# Tuning an antibody against fluoroacetyl-CoA thioesterase

The target was a bacterial fluoroacetyl-CoA thioesterase: MVDFARYIPPDASAETQRRVSKAMSVNPPRRPGGEVLSTPALVLVMERTCVRACQRYLPPGFTTVGYHLDVRHLAPLRMGEVVRVRARLEALEGNKLTFQVEAFGPNGQKIGEGIHRRAIIPIKG

The starting antibody Fv, numbered sequentially along each chain, was: VH: QVQLVESGPGRVKPSQTLSLTCTVSGDSVSRSTAAWNWIRQPAGKELEWIGRIMHKDVTNYNPSLKSRVTISVDRSKNEFSLTLNSVTAADTAVYFCGRIGKQDYFDYWGQGTLVTVSS VL: AIQMTQSPSTLSASVGDRVTITCRASQDLDEWLAWYQQKPGKAPKLLIYDADFLASGVPTRFSGSGSGTEFTLTISSLQPDDFASYYCQQDFRGTTFGRGTKVEIK

In silico complex, binder last:
Amino acid sequence: MVDFARYIPPDASAETQRRVSKAMSVNPPRRPGGEVLSTPALVLVMERTCVRACQRYLPPGFTTVGYHLDVRHLAPLRMGEVVRVRARLEALEGNKLTFQVEAFGPNGQKIGEGIHRRAIIPIKG
Amino acid sequence: QVQLVESGPGRVKPSQTLSLTCTVSGDSVSRSTAAWNWIRQPAGKELEWIGRIMHKDVTNYNPSLKSRVTISVDRSKNEFSLTLNSVTAADTAVYFCGRIGKQDYFDYWGQGTLVTVSS
Amino acid sequence: AIQMTQSPSTLSASVGDRVTITCRASQDLDEWLAWYQQKPGKAPKLLIYDADFLASGVPTRFSGSGSGTEFTLTISSLQPDDFASYYCQQDFRGTTFGRGTKVEIK
């Protein structure tokens, strides 16, 4: 088994930013200007930031797959506003990665937070 | 403020080894979240990534150069170095060192150093 | 390895023109693409990161868009300082630059 701790720093982290697009939005009131970031799109940006936190350290022939998300969506964010996401590695156990992840709005308001887990797997030829 | 400075000979003879050093100030080459890169650009041509060194001396090299390239770190001098073996005229280029930070883009570059491969 | 196809290779334009440069990746990059400006004899300068966010100090006439495999850099009103070469870059699997776009005065 590959010793992934040899490659991935214990403080592996990433920050990303994304403007909320119409495709990332839902409009529950169904009126002009009611578009807000959907929970599935928030979770997706949070998951992708965790991938970014570890991707460049993976040895050749490996990738990760997600298998656990525990996320709270704490506040709305309007279409056109920017979500900022921070991920940090909390644990690496064998081939399993655990991330703490937080999302913020334009004034530093916490939009979401949670835990995401990924498994390091070989890329089959 | 982070600053990167390339140094080394400006001329190398064909078949010999090109060696360059990047001196880092304002940051540590041991920083676990940074990647330390070499990039080159022949005159009038495109940027070509050569390779990088990261946490615990893990390296990644451009497959087209992998057989000839070595990148290493000298932590006591806060430097990282490029060695390119068996050079030809095709290796004549401006060589840059560069840092990649948390957001996976080159946030600091050296000013570049020209290396000419000629007899 | 991820291939980056950048177009056009050369673009002639006048001050005030809207300029658009395209970068296409052989694999899905999400939003993990950067754009750089390079003037002759100088190191590249970061313009855009994460596809559409301006680096510090970059004028707002520059903008980026795209995700997945297709990305665009736009200069809304070309200025004299903008005649330069522009490169896209990915760092998802290794590091790859596009072949560049030279923006020349018409």

All structures and binding outcomes here were predicted by computer, and none came from an experiment.

## Step 1: Heavy-chain D104S

The predicted verdict on heavy-chain D104S was a gain, and it became the baseline. In CDR-H3, aspartate had formed salt bridges with target R52 and R56, whereas serine only grazed R52. Heavy-chain T33 and K102 picked up contacts with target D11 and S13, so a shift in fit may have outweighed the lost bridges.

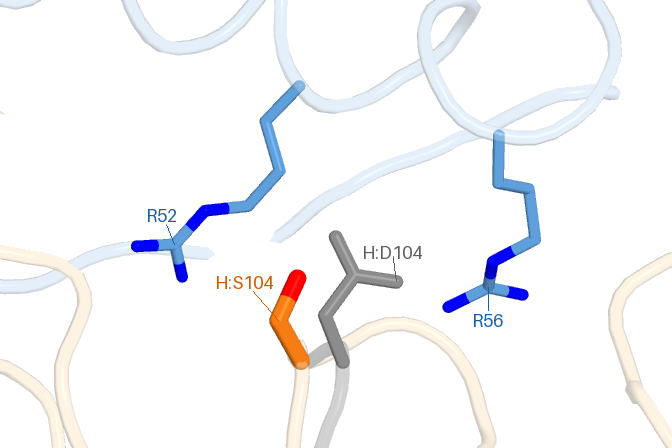
Heavy-chain D104S beside target R52 and R56, with the old side chain gray, the new one orange and the target blue. In every panel, a dashed line is a polar contact in that particular model; the text counts only contacts that most of the models share.

## Step 2: Light-chain W32F

Versus the baseline, light-chain W32F was predicted to bind about equally well. Both rings rested against target R48 and R52, suggesting that a smaller aromatic sufficed at this CDR-L1 position. Tryptophan stayed.

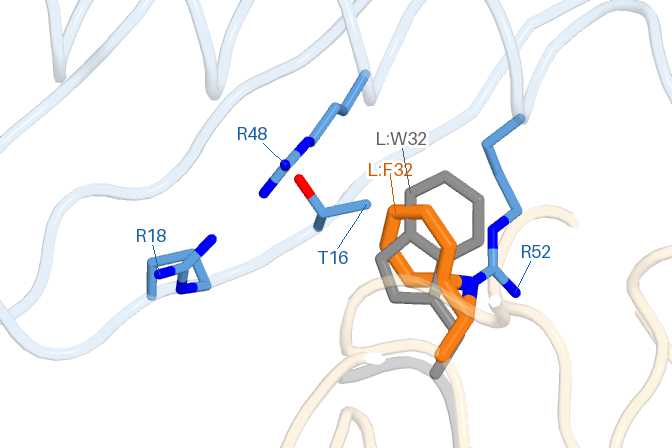
Light-chain W32F near target R48 and R52.

## Step 3: Heavy-chain S104R

Heavy-chain S104R came out as a far looser binder in the prediction and was dropped. Arginine touched more of the target than serine had, even hydrogen-bonding to the R52 backbone. But it brought positive charge close to target R52 and R56, and repulsion probably dominated.

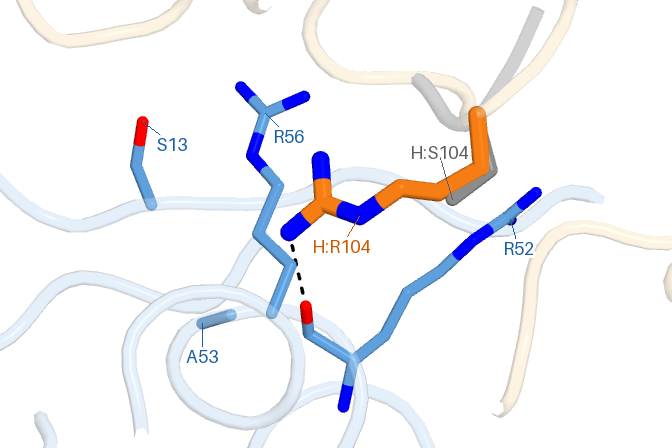
Heavy-chain S104R beside target R52 and R56.

## Step 4: Heavy-chain S32G

Basically, heavy-chain S32G left predicted binding where it was. This CDR-H1 position lost its contact with target P9 and its hydrogen bond to D11, apparently at little cost, while its backbone bond to Y57 survived. Serine was retained.

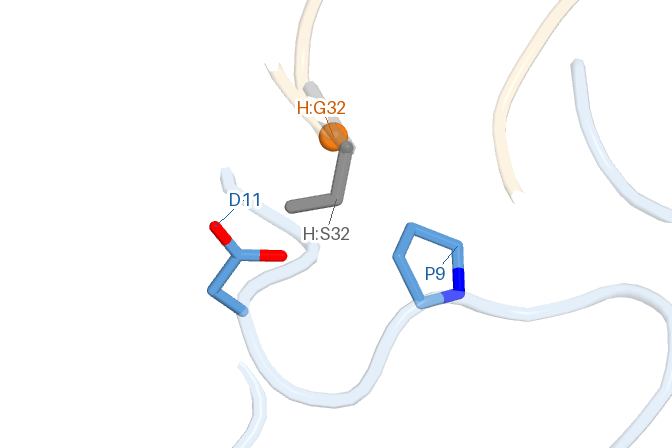
Heavy-chain S32G near target P9 and D11.

## Step 5: Heavy-chain H55Y

As a result of heavy-chain H55Y, predicted affinity increased. Histidine in CDR-H2 had touched only target P9, while tyrosine lay along Y7, I8, P9 and P10. Covering more of this largely nonpolar stretch likely helped, and tyrosine joined the baseline.

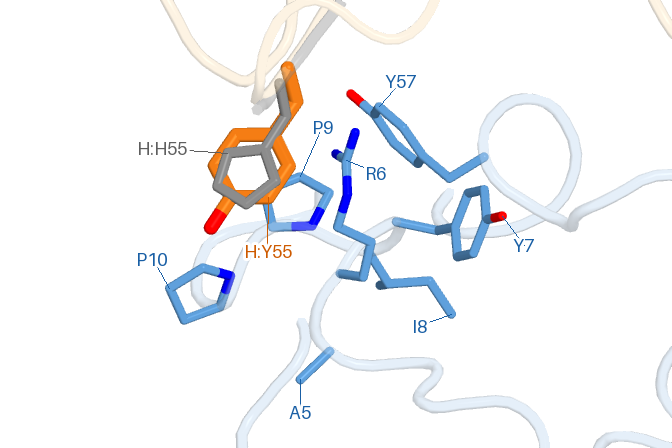
Heavy-chain H55Y with target Y7, I8, P9 and P10.

## Step 6: Light-chain D50E

For light-chain D50E, the computed verdict was neutral. The longer acid in CDR-L2 traded a salt bridge with target R52 for contacts with T16 and Q17, including a hydrogen bond to the Q17 backbone. The exchange seemed even, and aspartate stayed.

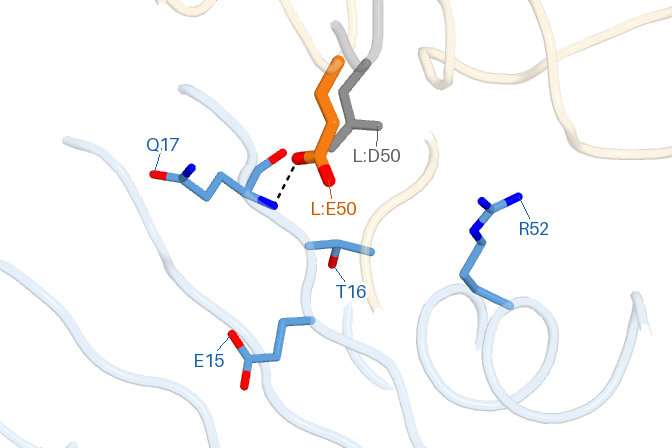
Light-chain D50E among target T16, Q17 and R52.

## Step 7: Heavy-chain S32W

Against the baseline, heavy-chain S32W was predicted to be the weaker binder and was set aside. Tryptophan spread over target P9, P10 and D11 but lost serine's hydrogen bond to D11, and heavy-chain Q103 lost its bond to target Q17. Since glycine had been tolerated, bulk was a likelier problem than the missing D11 bond.

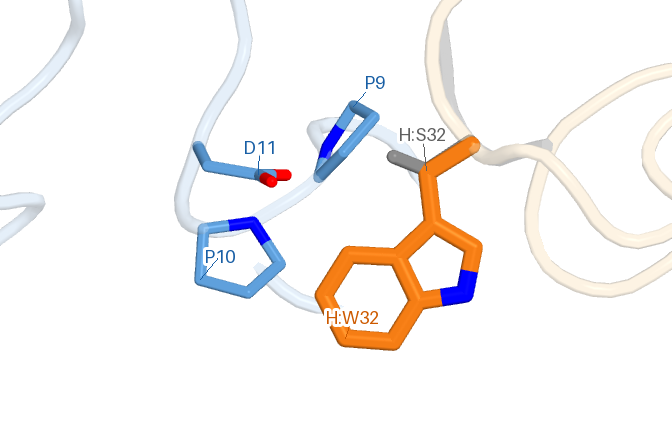
Heavy-chain S32W beside target P9, P10 and D11.

## Step 8: Heavy-chain Q103H

Heavy-chain Q103H was modelled as binding on par with the baseline and was not kept. This CDR-H3 residue swapped a hydrogen bond to target Q17 for a backbone one to R56, while heavy-chain S104 gained a bond to target R52. These changes plausibly cancelled out.

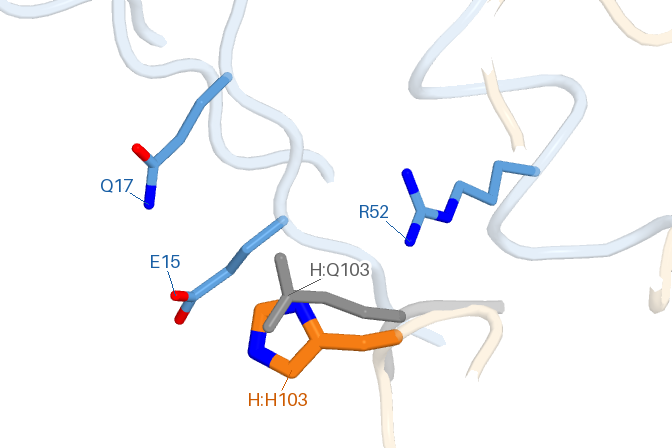
Heavy-chain Q103H near target E15, Q17 and R52.

## Step 9: Light-chain F53D

In essence, light-chain F53D moved predicted binding neither up nor down, so phenylalanine remained. Its ring in CDR-L2 had covered target Q17, R18, R19 and V82, while aspartate only brushed Q17 and R18. New contacts elsewhere, including a salt bridge from light-chain D52 to target R18, may have compensated.

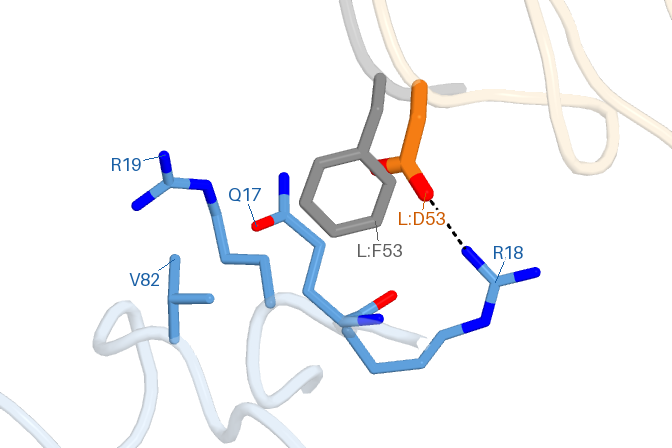
Light-chain F53D with target Q17, R18, R19 and V82.

## Step 10: Heavy-chain Q103K + light-chain E31Q + F53I

With heavy-chain Q103K + light-chain E31Q + F53I, predicted affinity rose, and all three were carried forward. Lysine gave up the bond to target Q17, lay against the oppositely charged E15 and made a backbone hydrogen bond to R52. Neighbouring heavy-chain K102 paired its backbone with that of target E15.

Light-chain Q31 replaced salt bridges to target R18 and R48 with a hydrogen bond to R18, and isoleucine kept phenylalanine's contacts except R19. No single replacement could be given the credit.

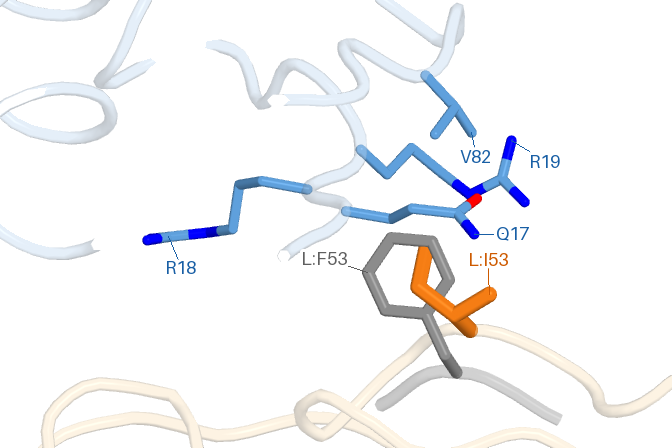
Light-chain F53I with target Q17, R18, R19 and V82.

## Step 11: Heavy-chain A35L

Heavy-chain A35L drew a neutral prediction, and alanine stayed. Leucine in CDR-H1 leaned on target R56, which alanine had hardly reached, but heavy-chain M54 lost its own contact there. One contact apparently just displaced another.

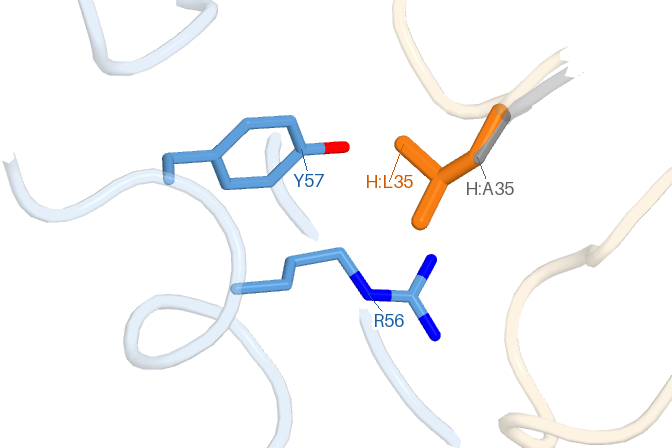
Heavy-chain A35L near target R56 and Y57.

## Step 12: Heavy-chain S32L + light-chain W32S

Compared with the baseline, heavy-chain S32L + light-chain W32S was expected to bind more weakly and was discarded. Leucine touched target P10 and D11 but lost the P9 contact and D11 hydrogen bond. The light-chain serine offered a hydrogen bond to target R52 where a ring had covered R48 and R52. Either the added bulk or the missing ring could have been responsible.

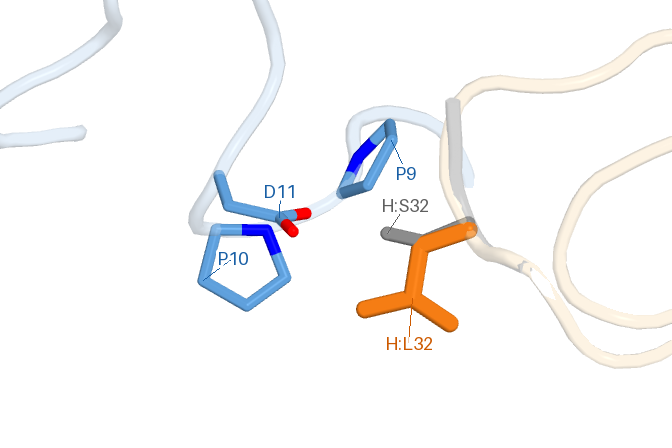
Heavy-chain S32L beside target P9, P10 and D11.

## Step 13: Heavy-chain G101R + K102P

Heavy-chain G101R + K102P was computed to bind more tightly and became the baseline. Proline preserved lysine's contacts with target S13 and A14 and the backbone pairing with E15. Arginine lost glycine's backbone bond to target R56 and scarcely touched it, while heavy-chain S104 gained a bond there and CDR-H1 lost contacts.

The contacts alone did not explain the gain. Proline may have stiffened CDR-H3 in a useful shape, but neither replacement was tried alone.

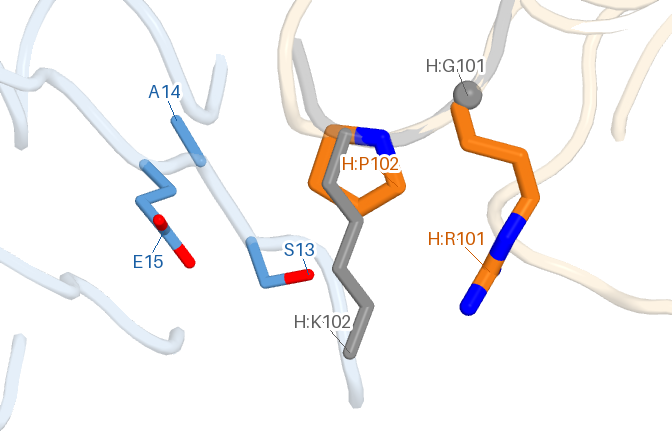
Heavy-chain G101R + K102P with target S13, A14 and E15.

## Step 14: Light-chain D50S

Put simply, light-chain D50S pushed predicted binding sharply downward and was rejected. Serine lost both the salt bridge to target R52 and the hydrogen bond that aspartate by now made to the Q17 backbone. Glutamate had been tolerated without that bridge, so the need was probably for negative charge nearby, the Q17 bond, or both.

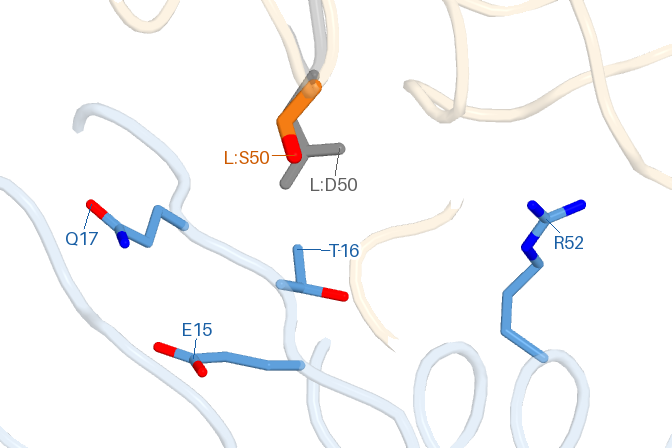
Light-chain D50S near target Q17 and R52.

## Step 15: Heavy-chain Y55N + light-chain Y49R + D50E

Following heavy-chain Y55N + light-chain Y49R + D50E, predicted affinity fell steeply, and the baseline stood. The variant could not be placed reliably on the target, leaving its contacts unknown. Asparagine removed the ring that had covered target Y7 through P10, and arginine put positive charge at a framework position that had touched target Q17. Either might have hurt, whereas D50E alone had been neutral earlier.

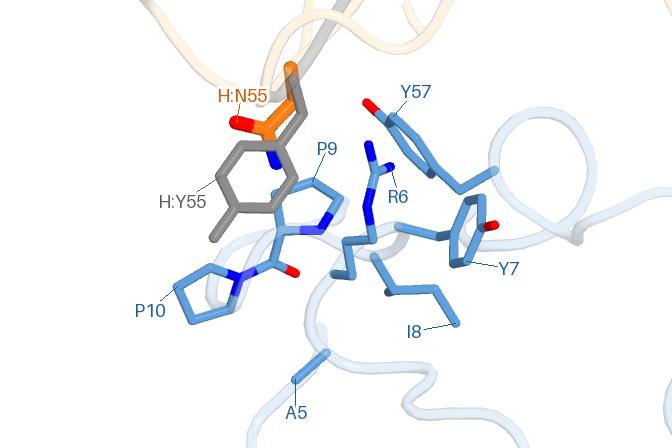
Heavy-chain Y55N, laid onto the earlier design's pose, near target Y7 through P10.

## What this target wants

The best design carried heavy-chain H55Y + G101R + K102P + Q103K + D104S and light-chain E31Q + F53I. It was predicted to bind far better than the start, with a confidently modelled interface.

Its sequence was: VH: QVQLVESGPGRVKPSQTLSLTCTVSGDSVSRSTAAWNWIRQPAGKELEWIGRIMYKDVTNYNPSLKSRVTISVDRSKNEFSLTLNSVTAADTAVYFCGRIRPKSYFDYWGQGTLVTVSS VL: AIQMTQSPSTLSASVGDRVTITCRASQDLDQWLAWYQQKPGKAPKLLIYDADILASGVPTRFSGSGSGTEFTLTISSLQPDDFASYYCQQDFRGTTFGRGTKVEIK

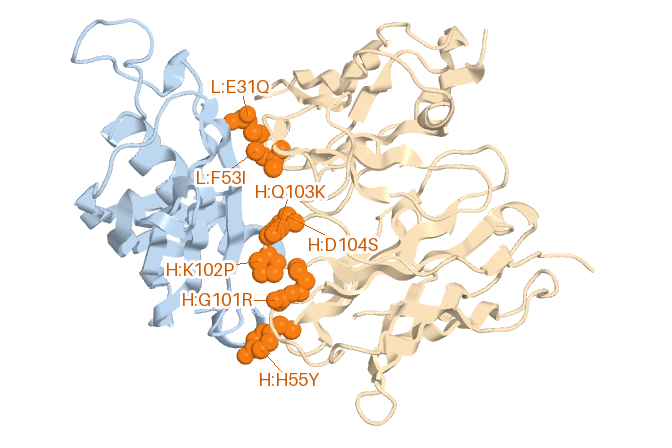
The final complex, with the target pale blue, the antibody pale orange and the side chains that differ from the start as orange spheres.

The predictions favored tyrosine at heavy-chain 55, spanning target Y7 through P10, and an acid at light-chain 50, near target Q17 and R52. In CDR-H3, they preferred a small, neutral serine at 104 over either charge tried. Heavy-chain P102 and K103 lined target S13 through E15, with lysine ending in a salt bridge to E15, although both arrived alongside other replacements.

Either aromatic tried at light-chain 32 suited target R48 and R52, while light-chain 53 was forgiving. The predictions argued against bulk at heavy-chain 32, arginine at heavy-chain 104 and giving up the acid at light-chain 50.